# Editing a nanobody against TraK

The target is the conjugal transfer protein TraK from Caballeronia.

Target sequence: MEKMSLSQRIAAQVLAESTGPSGAVNRATFLGIQSEVQRAIEEGWSILAIHRALQDSGVISFGYQAFRRYVKALIIDKNLAGIRTNQR

Starting nanobody, numbered sequentially like the target: DVQLVESGGGLVHPGGSLRLSCAASGRSISTYGMGWFRQAPGKDREFVAAINGNGSITYYADSVQGRFTISRDNDKNSVYLQMNSLKPEDTAVYYCAAALSVNDARYEEGIEYWGRGTQVTVSS

Predicted complex (target, then binder):
């Protein structure tokens, strides 16, 4: 970075405004904690346990199935090659 | 999406060894928790072994602990199960499985993708 990706910059804007569609707010919330979630997964926690901890602490408000979809789309299936990609 | 194809099954005598391979296609599995399950005739599918993305965490069913070793090679998009000291009780169809975390890979309900299975038969 330089380098927040464009997606991360958009997420920061959405969270600062707190006015976007609820799906956009939820995605922005997840992007803000993505690295912490990734670390928890690598430490061996279940997706359910991670979701419960984040929901109980008030960090996220969305349900488990939405959380699983964000984890799969943004952490597990995301191509993190060192040069790529959201800048496309 | 991810497709998983197992190979390396076969017939082996008790005390023998086999190495199962699971080749993934469609996308990289380097971030998935991966595992192996098995199903003997007339029984429920049961957990065998699991490994996290970088290989630092593994789990084994008690019945295979010390005899089986799970490993992965992310450069080859593949997972392996080395099975030593095989017993007739190890006879089953072995399935490769992918989950969002290694903990979820221990449970059938936590699996995102299943392979088609490969037969292992341990018999005199």
């Amino acid at each position: 970075m330089e380098k927040m990706s464009l997606s991360q910059r958009i997420a920061a804007q959405v969270l600062a405004e707190s006015t976007g569609p609820s799906g956009a707010v939820n995605r922005a919330t997840f992007l803000g904690i993505q690295s912490e979630v990734q670390r928890a997964i690598e430490e061996g926690w279940s997706i359910l346990a991670i979701h419960r901890a984040l929901q109980d602490s008030g960090v996220i408000s969305f349900g488990y199935q939405a959380f699983r979809r964000y984890v799969k789309a943004l952490i597990i299936d995301k191509n993190l090659a060192g040069i790529r990609t959201n800048q496309r | 999406d991810v497709q998983l194809v197992e190979s390396g099954g076969g017939l082996v005598h008790p005390g023998g060894s086999l190495r199962l391979s699971c080749a993934a296609s469609g996308r990289s599995i380097s971030t998935y928790g991966m595992g192996w399950f098995r199903q003997a005739p007339g029984k429920d599918r049961e957990f065998v072994a699991a490994i996290n993305g970088n290989g630092s965490i593994t789990y084994y069913a008690d019945s295979v602990q010390g005899r089986f070793t799970i490993s992965r090679d992310n450069d080859k998009n593949s997972v392996y199960l080395q099975m030593n000291s095989l017993k007739p009780e190890d006879t089953a169809v072995y399935y490769c499985a992918a989950a969002l975390s290694v903990n979820d890979a221990r449970y059938e309900e936590g699996i995102e993708y299943w392979g088609r299975g490969t037969q292992v038969t341990v018999s005199s």

All structures and binding effects described here are inferred by computation, not observed in experiments.

## Design 1: L100E and N103E

Both edits fall in the binder's CDR3, where Leu100 packs against the target's Ile47, Arg68, Lys72 and Ile76, and Asn103 rests on its Ser46. Judged against the parent sequence, the pair confers greatly diminished predicted binding.

No reliable pose emerges. Burying a charge between two isoleucines is probably costly, even with basic residues nearby, but either edit could be responsible.

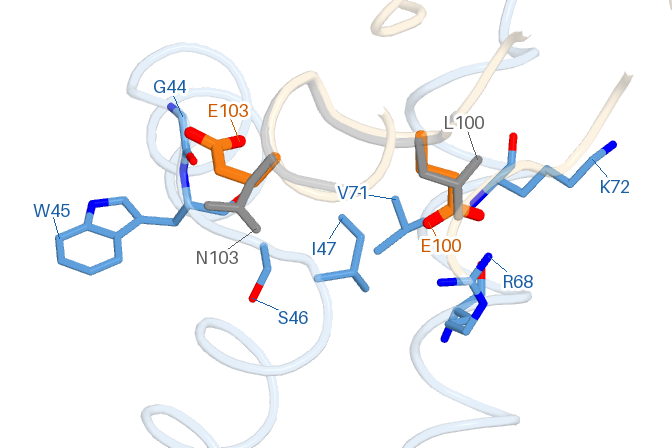
L100E and N103E laid onto the parent's pose near target Ser46, Ile47, Arg68 and Lys72, with old side chains gray, new ones orange and target residues blue. In every panel, a dashed line is a polar contact in that particular model; a bond that most other predictions lack is treated as absent in the text.

## Design 2: Y32V and L100D

The binder's Tyr32, in CDR1, lies against target Ile76 and hydrogen-bonds to Asp77, while Leu100 touches Ile76 and its surroundings. Following these edits, the binder is predicted to bind much more weakly.

The complex cannot be modelled with confidence. Valine lacks tyrosine's reach and hydroxyl, and aspartate again puts a charge on a hydrophobic patch, so both are plausible culprits.

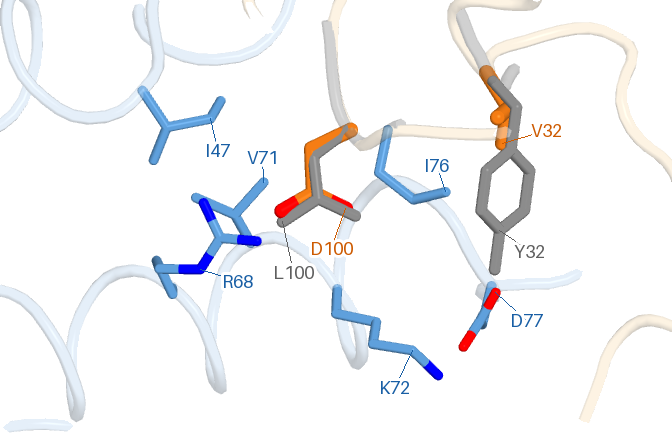
Y32V and L100D laid onto the parent's pose, with target Ile47, Arg68, Lys72, Ile76 and Asp77.

## Design 3: I57R and Y59R

In CDR2, the binder's Ile57 packs against target Glu43, and Tyr59 only grazes target Gly44. In the prediction, two arginines here appear to compromise binding.

The binder's placement becomes uncertain. Arginine might seem a natural partner for Glu42 and Glu43, but opposite charges do not guarantee a well-positioned salt bridge.

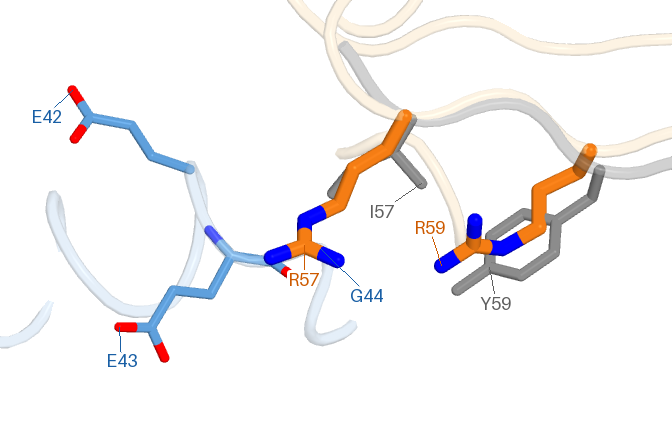
I57R and Y59R beside target Glu42, Glu43 and Gly44.

## Design 4: N103R

This edit changes only Asn103, the CDR3 residue resting on Ser46 in a target loop. N103R is computed to disfavor binding.

There is no dependable pose to inspect. A long, charged side chain may be hard to accommodate against this loop.

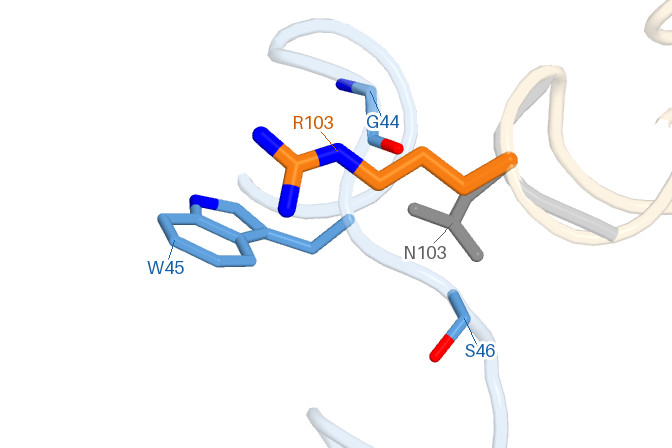
N103R next to target Gly44, Trp45 and Ser46.

## Design 5: N103Y

The same binder asparagine, in contact with target Ser46, now becomes tyrosine. With this variant, interaction with the target is expected to be strongly disfavored.

Again the pose is unresolved. Tyrosine is uncharged, so bulk or the loss of the amide may be what arginine and tyrosine have in common here.

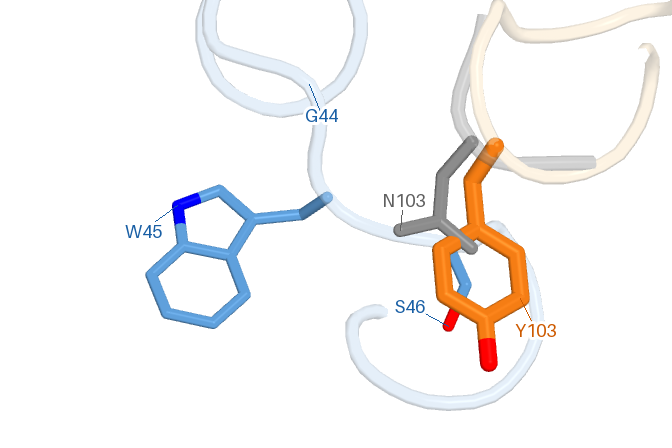
N103Y next to target Gly44, Trp45 and Ser46.

## Design 6: N54S

The binder's Asn54, in CDR2, has no lasting contact with the target. Replacing it with serine seems to help predicted binding.

Ser54 hydrogen-bonds to Glu42 on a target helix, and the binder's Asn52 gains a hydrogen bond to that glutamate too. The short hydroxyl side chain probably places a donor where the carboxylate can use it. N54S joins the parent sequence.

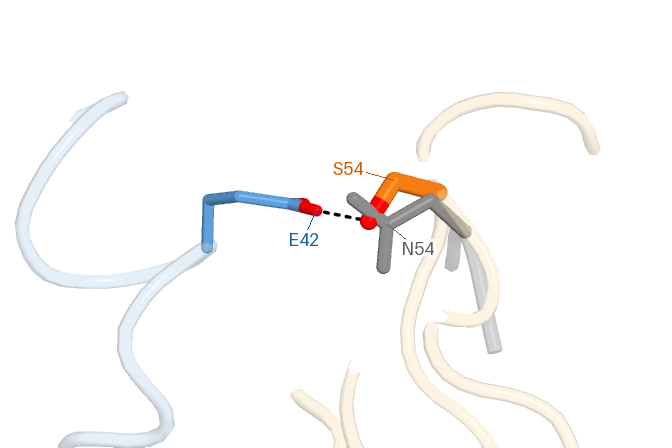
N54S with target Glu42.

## Design 7: N103R with Ser54 in place

Arginine again replaces the binder's Asn103, which still lies against target Ser46. Compared with the updated parent sequence, the edit confers diminished predicted binding.

This time there is a pose. Arg103 hydrogen-bonds to the backbone of target Gly44 and packs along Gly44, Trp45 and Ser46, while the binder's Val102 also reaches Gly44. These added contacts do not explain the decline, a reminder that touching more of the target need not help.

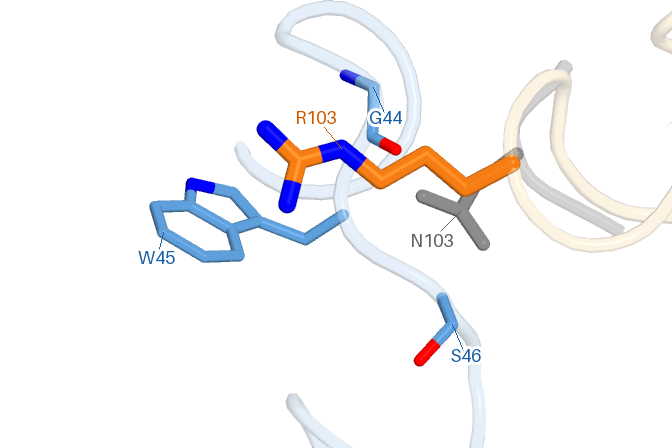
N103R in the Ser54 binder, with target Gly44, Trp45 and Ser46.

## Design 8: D104N

In the parent's current model, CDR3 residue Asp104 only brushes target Ser46 and Ile47. After D104N, the binder is predicted to bind far more weakly.

No convincing pose remains, which such light contacts do not account for. The edit keeps the size but removes the charge, so attraction to the target's nearby Arg68, or a role in shaping CDR3, may matter.

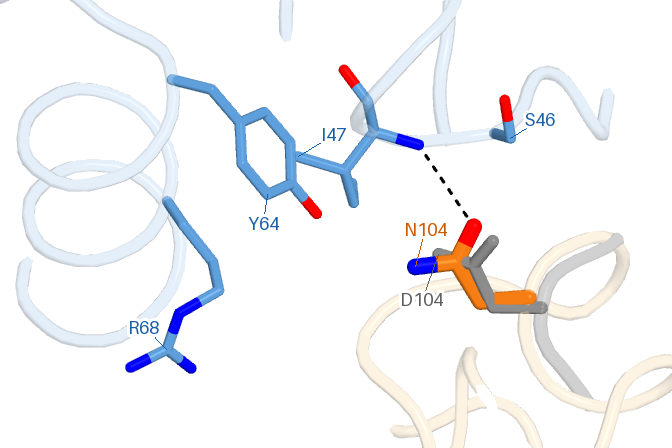
D104N among target Ser46, Ile47, Tyr64 and Arg68.

## Design 9: S54D and N103Q

The binder's Ser54 hydrogen-bonds to target Glu42, and Asn103 touches target Ser46. Together, these edits appear roughly neutral for predicted binding.

Asp54 makes no stable contact and Asn52 loses a hydrogen bond to Glu42, as might be expected when two carboxylates approach. Gln103, however, bonds to the Gly44 backbone and packs on Trp45 and Ser46. The binder's Leu100 also gains packing on target Arg68, and Asp104 forms a salt bridge to it. Gains and losses may cancel, and neither edit is kept.

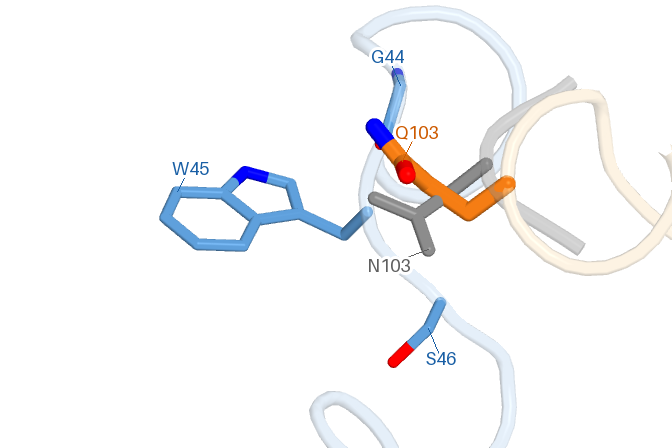
N103Q with target Gly44, Trp45 and Ser46.

## Design 10: T31N

In CDR1, the binder's Thr31 hydrogen-bonds to the backbone of target Ile76 and packs against Ile76 and Lys78. T31N is computed to favor binding.

Asn31 keeps the Ile76 packing but bonds to the backbone of Ile75 instead. Its amide reaches farther than threonine's hydroxyl and may better suit the backbone carbonyls at the end of this helix. The edit is carried forward.

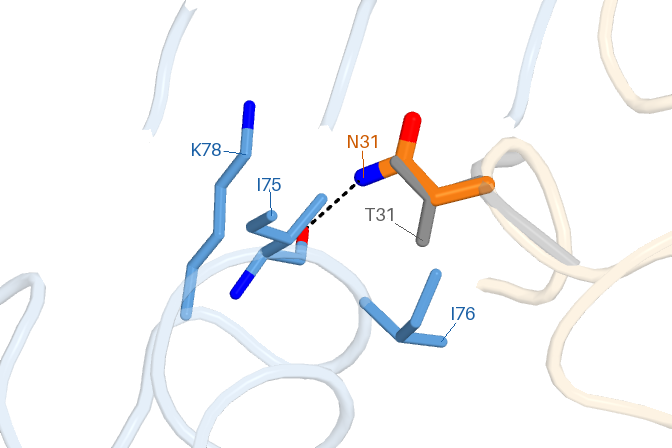
T31N with target Ile75, Ile76 and Lys78.

## Design 11: N103D and D104Y

Both binder residues pack against target Ser46, and Asp104 here also hydrogen-bonds to the Ile47 backbone. For this variant, interaction with the target is predicted to be heavily disfavored.

The model finds no trustworthy pose. Moving the negative charge one position along evidently does not make up for replacing Asp104 with a large ring, although Asp103 could itself be harmful.

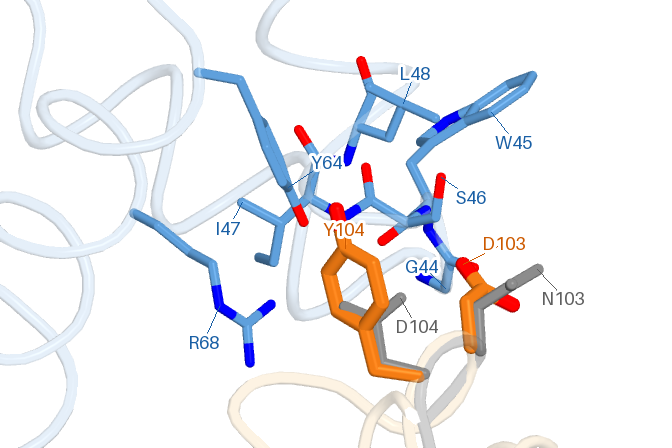
N103D and D104Y laid onto the parent's pose, with target Ser46, Ile47, Tyr64 and Arg68.

## Design 12: G53A and Y113G

The binder's Gly53, in CDR2, has no consistent target contact, whereas Tyr113, in CDR3, packs against and hydrogen-bonds to target Lys72. The pair seems to help predicted binding.

Gly113 gives up the Lys72 contacts, and Asp104 loses its packing on Ser46. In exchange, the backbones of Ala53 and Ser54 bond to target Glu42. In CDR1, Arg27 bonds to the backbone of target Asp77, and Ser28 makes a backbone-to-backbone bond with Lys78. Alanine may steady CDR2, or removing the ring may let the binder settle differently. The two effects cannot be separated, and both edits enter the parent sequence.

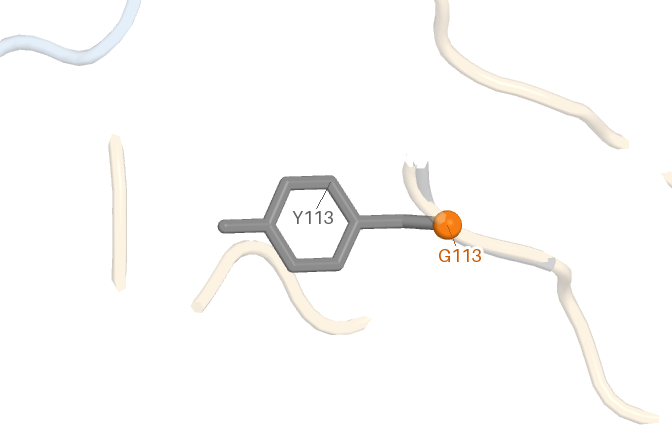
Y113G, with the old binder laid onto the new pose and no target residue close enough to draw.

## Design 13: S101T

The binder's Ser101, in CDR3, packs against target Ile47. Judged against the parent sequence, threonine here confers sharply diminished predicted binding.

Thr101 touches Ile41 as well as Ile47, but Asn52 and Ala53 each lose a hydrogen bond to Glu42, and Arg27 loses its bond to the Asp77 backbone. The extra methyl group may act as a wedge, shifting the binder enough to disturb the other loops.

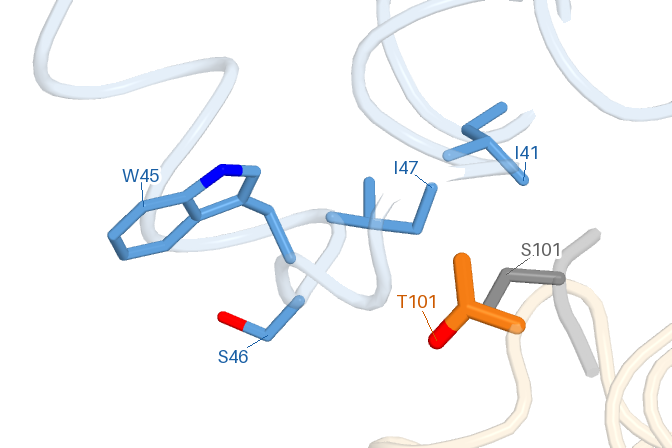
S101T among target Ile41, Trp45, Ser46 and Ile47.

## Design 14: I57H

Ile57 is the CDR2 residue lying against target Glu43. Following I57H, the binder is expected to bind much more weakly.

His57 still packs on Glu43, yet the bonds from Arg27 and Ser28 to the target's Asp77 and Lys78 backbone disappear. The local contact does not explain this, though a differently shaped side chain might tilt the binder. Ile57 stays.

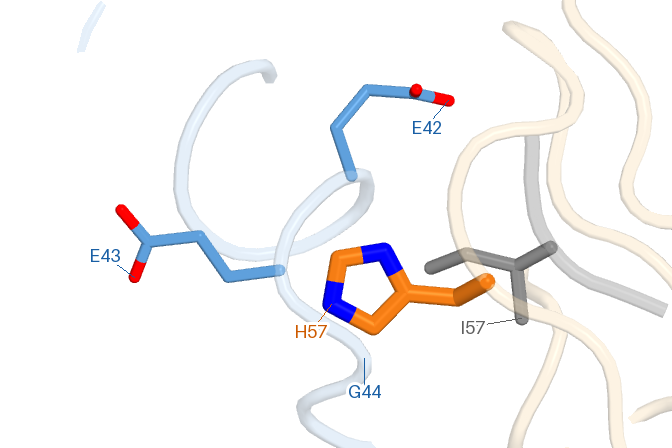
I57H beside target Glu42, Glu43 and Gly44.

## Design 15: N31V and E112Q

The binder's Asn31 bonds to the target's Ile75 backbone and packs on Ile76, while Glu112, in CDR3, forms salt bridges with Arg68 and Lys72. In the prediction, these edits appear to compromise binding severely.

No credible pose is found. Valine's side chain cannot hydrogen-bond and glutamine cannot form salt bridges, so either loss could underlie the result, and both are dropped.

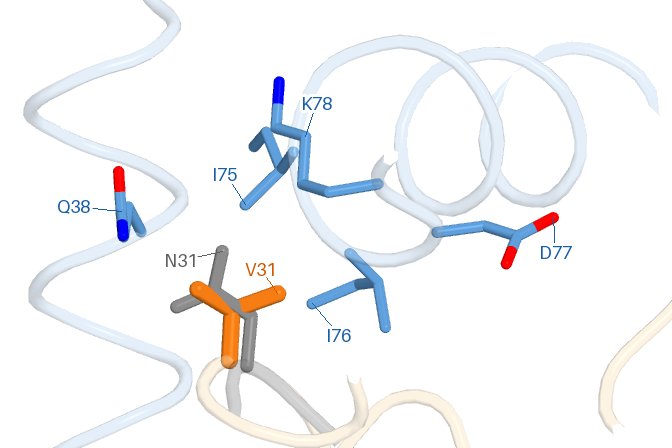
N31V laid onto the parent's pose, with target Ile75, Ile76, Asp77 and Lys78.

## Design 16: Y32K

The binder's Tyr32 packs against target Ile76 and Asp77 and hydrogen-bonds to the latter. Y32K is computed to disfavor binding strongly, and is not kept.

The pose is again uncertain. Lysine could in principle pair with Asp77, but like valine earlier, it lacks the ring that probably covers Ile76 while holding a donor in place.

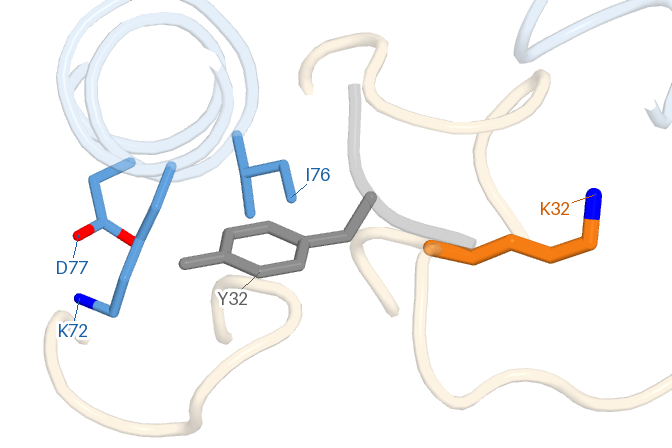
Y32K with target Lys72, Ile76 and Asp77.

## The resulting binder

The best sequence is design 12, which carries T31N, G53A, N54S and Y113G. It has a confidently modelled interface and is predicted to bind far better than the starting nanobody.

Final sequence: DVQLVESGGGLVHPGGSLRLSCAASGRSISNYGMGWFRQAPGKDREFVAAINASGSITYYADSVQGRFTISRDNDKNSVYLQMNSLKPEDTAVYYCAAALSVNDARYEEGIEGWGRGTQVTVSS

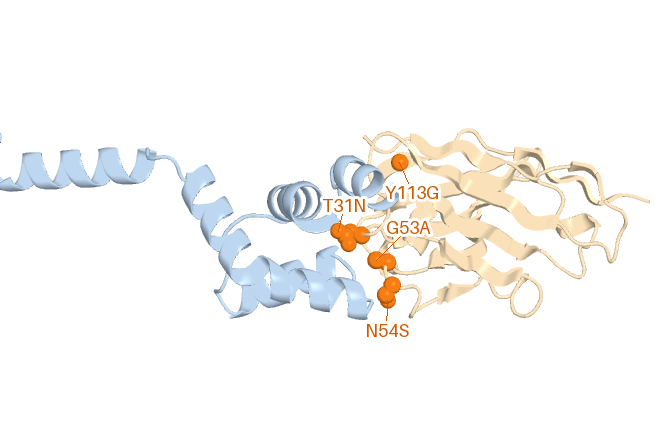
The whole final complex, with the target pale blue, the binder pale orange and side chains that differ from the start shown as orange spheres.

## What TraK wants from a binder

The predictions favor a hydrophobic center with well-placed polar groups around it. The binder's Leu100 covers target Ile47, Val71 and Ile76 and also packs against Arg68 and Lys72. Acidic binder residues suit that basic pair: Asp104 forms a salt bridge with Arg68, and Glu112 with both. Tyr113 appears dispensable, at least alongside Ala53.

Target Glu42 favors hydrogen-bond donors, supplied by Asn52, a small Ser54 and the CDR2 backbone, with Ile57 resting on neighboring Glu43. Around target Ile75 to Lys78, the models favor an amide at binder position 31 and tyrosine at 32, supported by Arg27's salt bridge to Asp77 and Ser28's backbone bond.

The predictions argue against enlarging Ser101, putting arginine or tyrosine at 103, removing the charge at 104, or swapping in lysine at 32 or histidine at 57. Acids at 100, arginines at 57 and 59, and glutamine at 112 also look unfavorable, though they appear only in paired edits. An added contact or a nearby opposite charge is not enough on its own; the favored edits keep all three loops engaged with the target.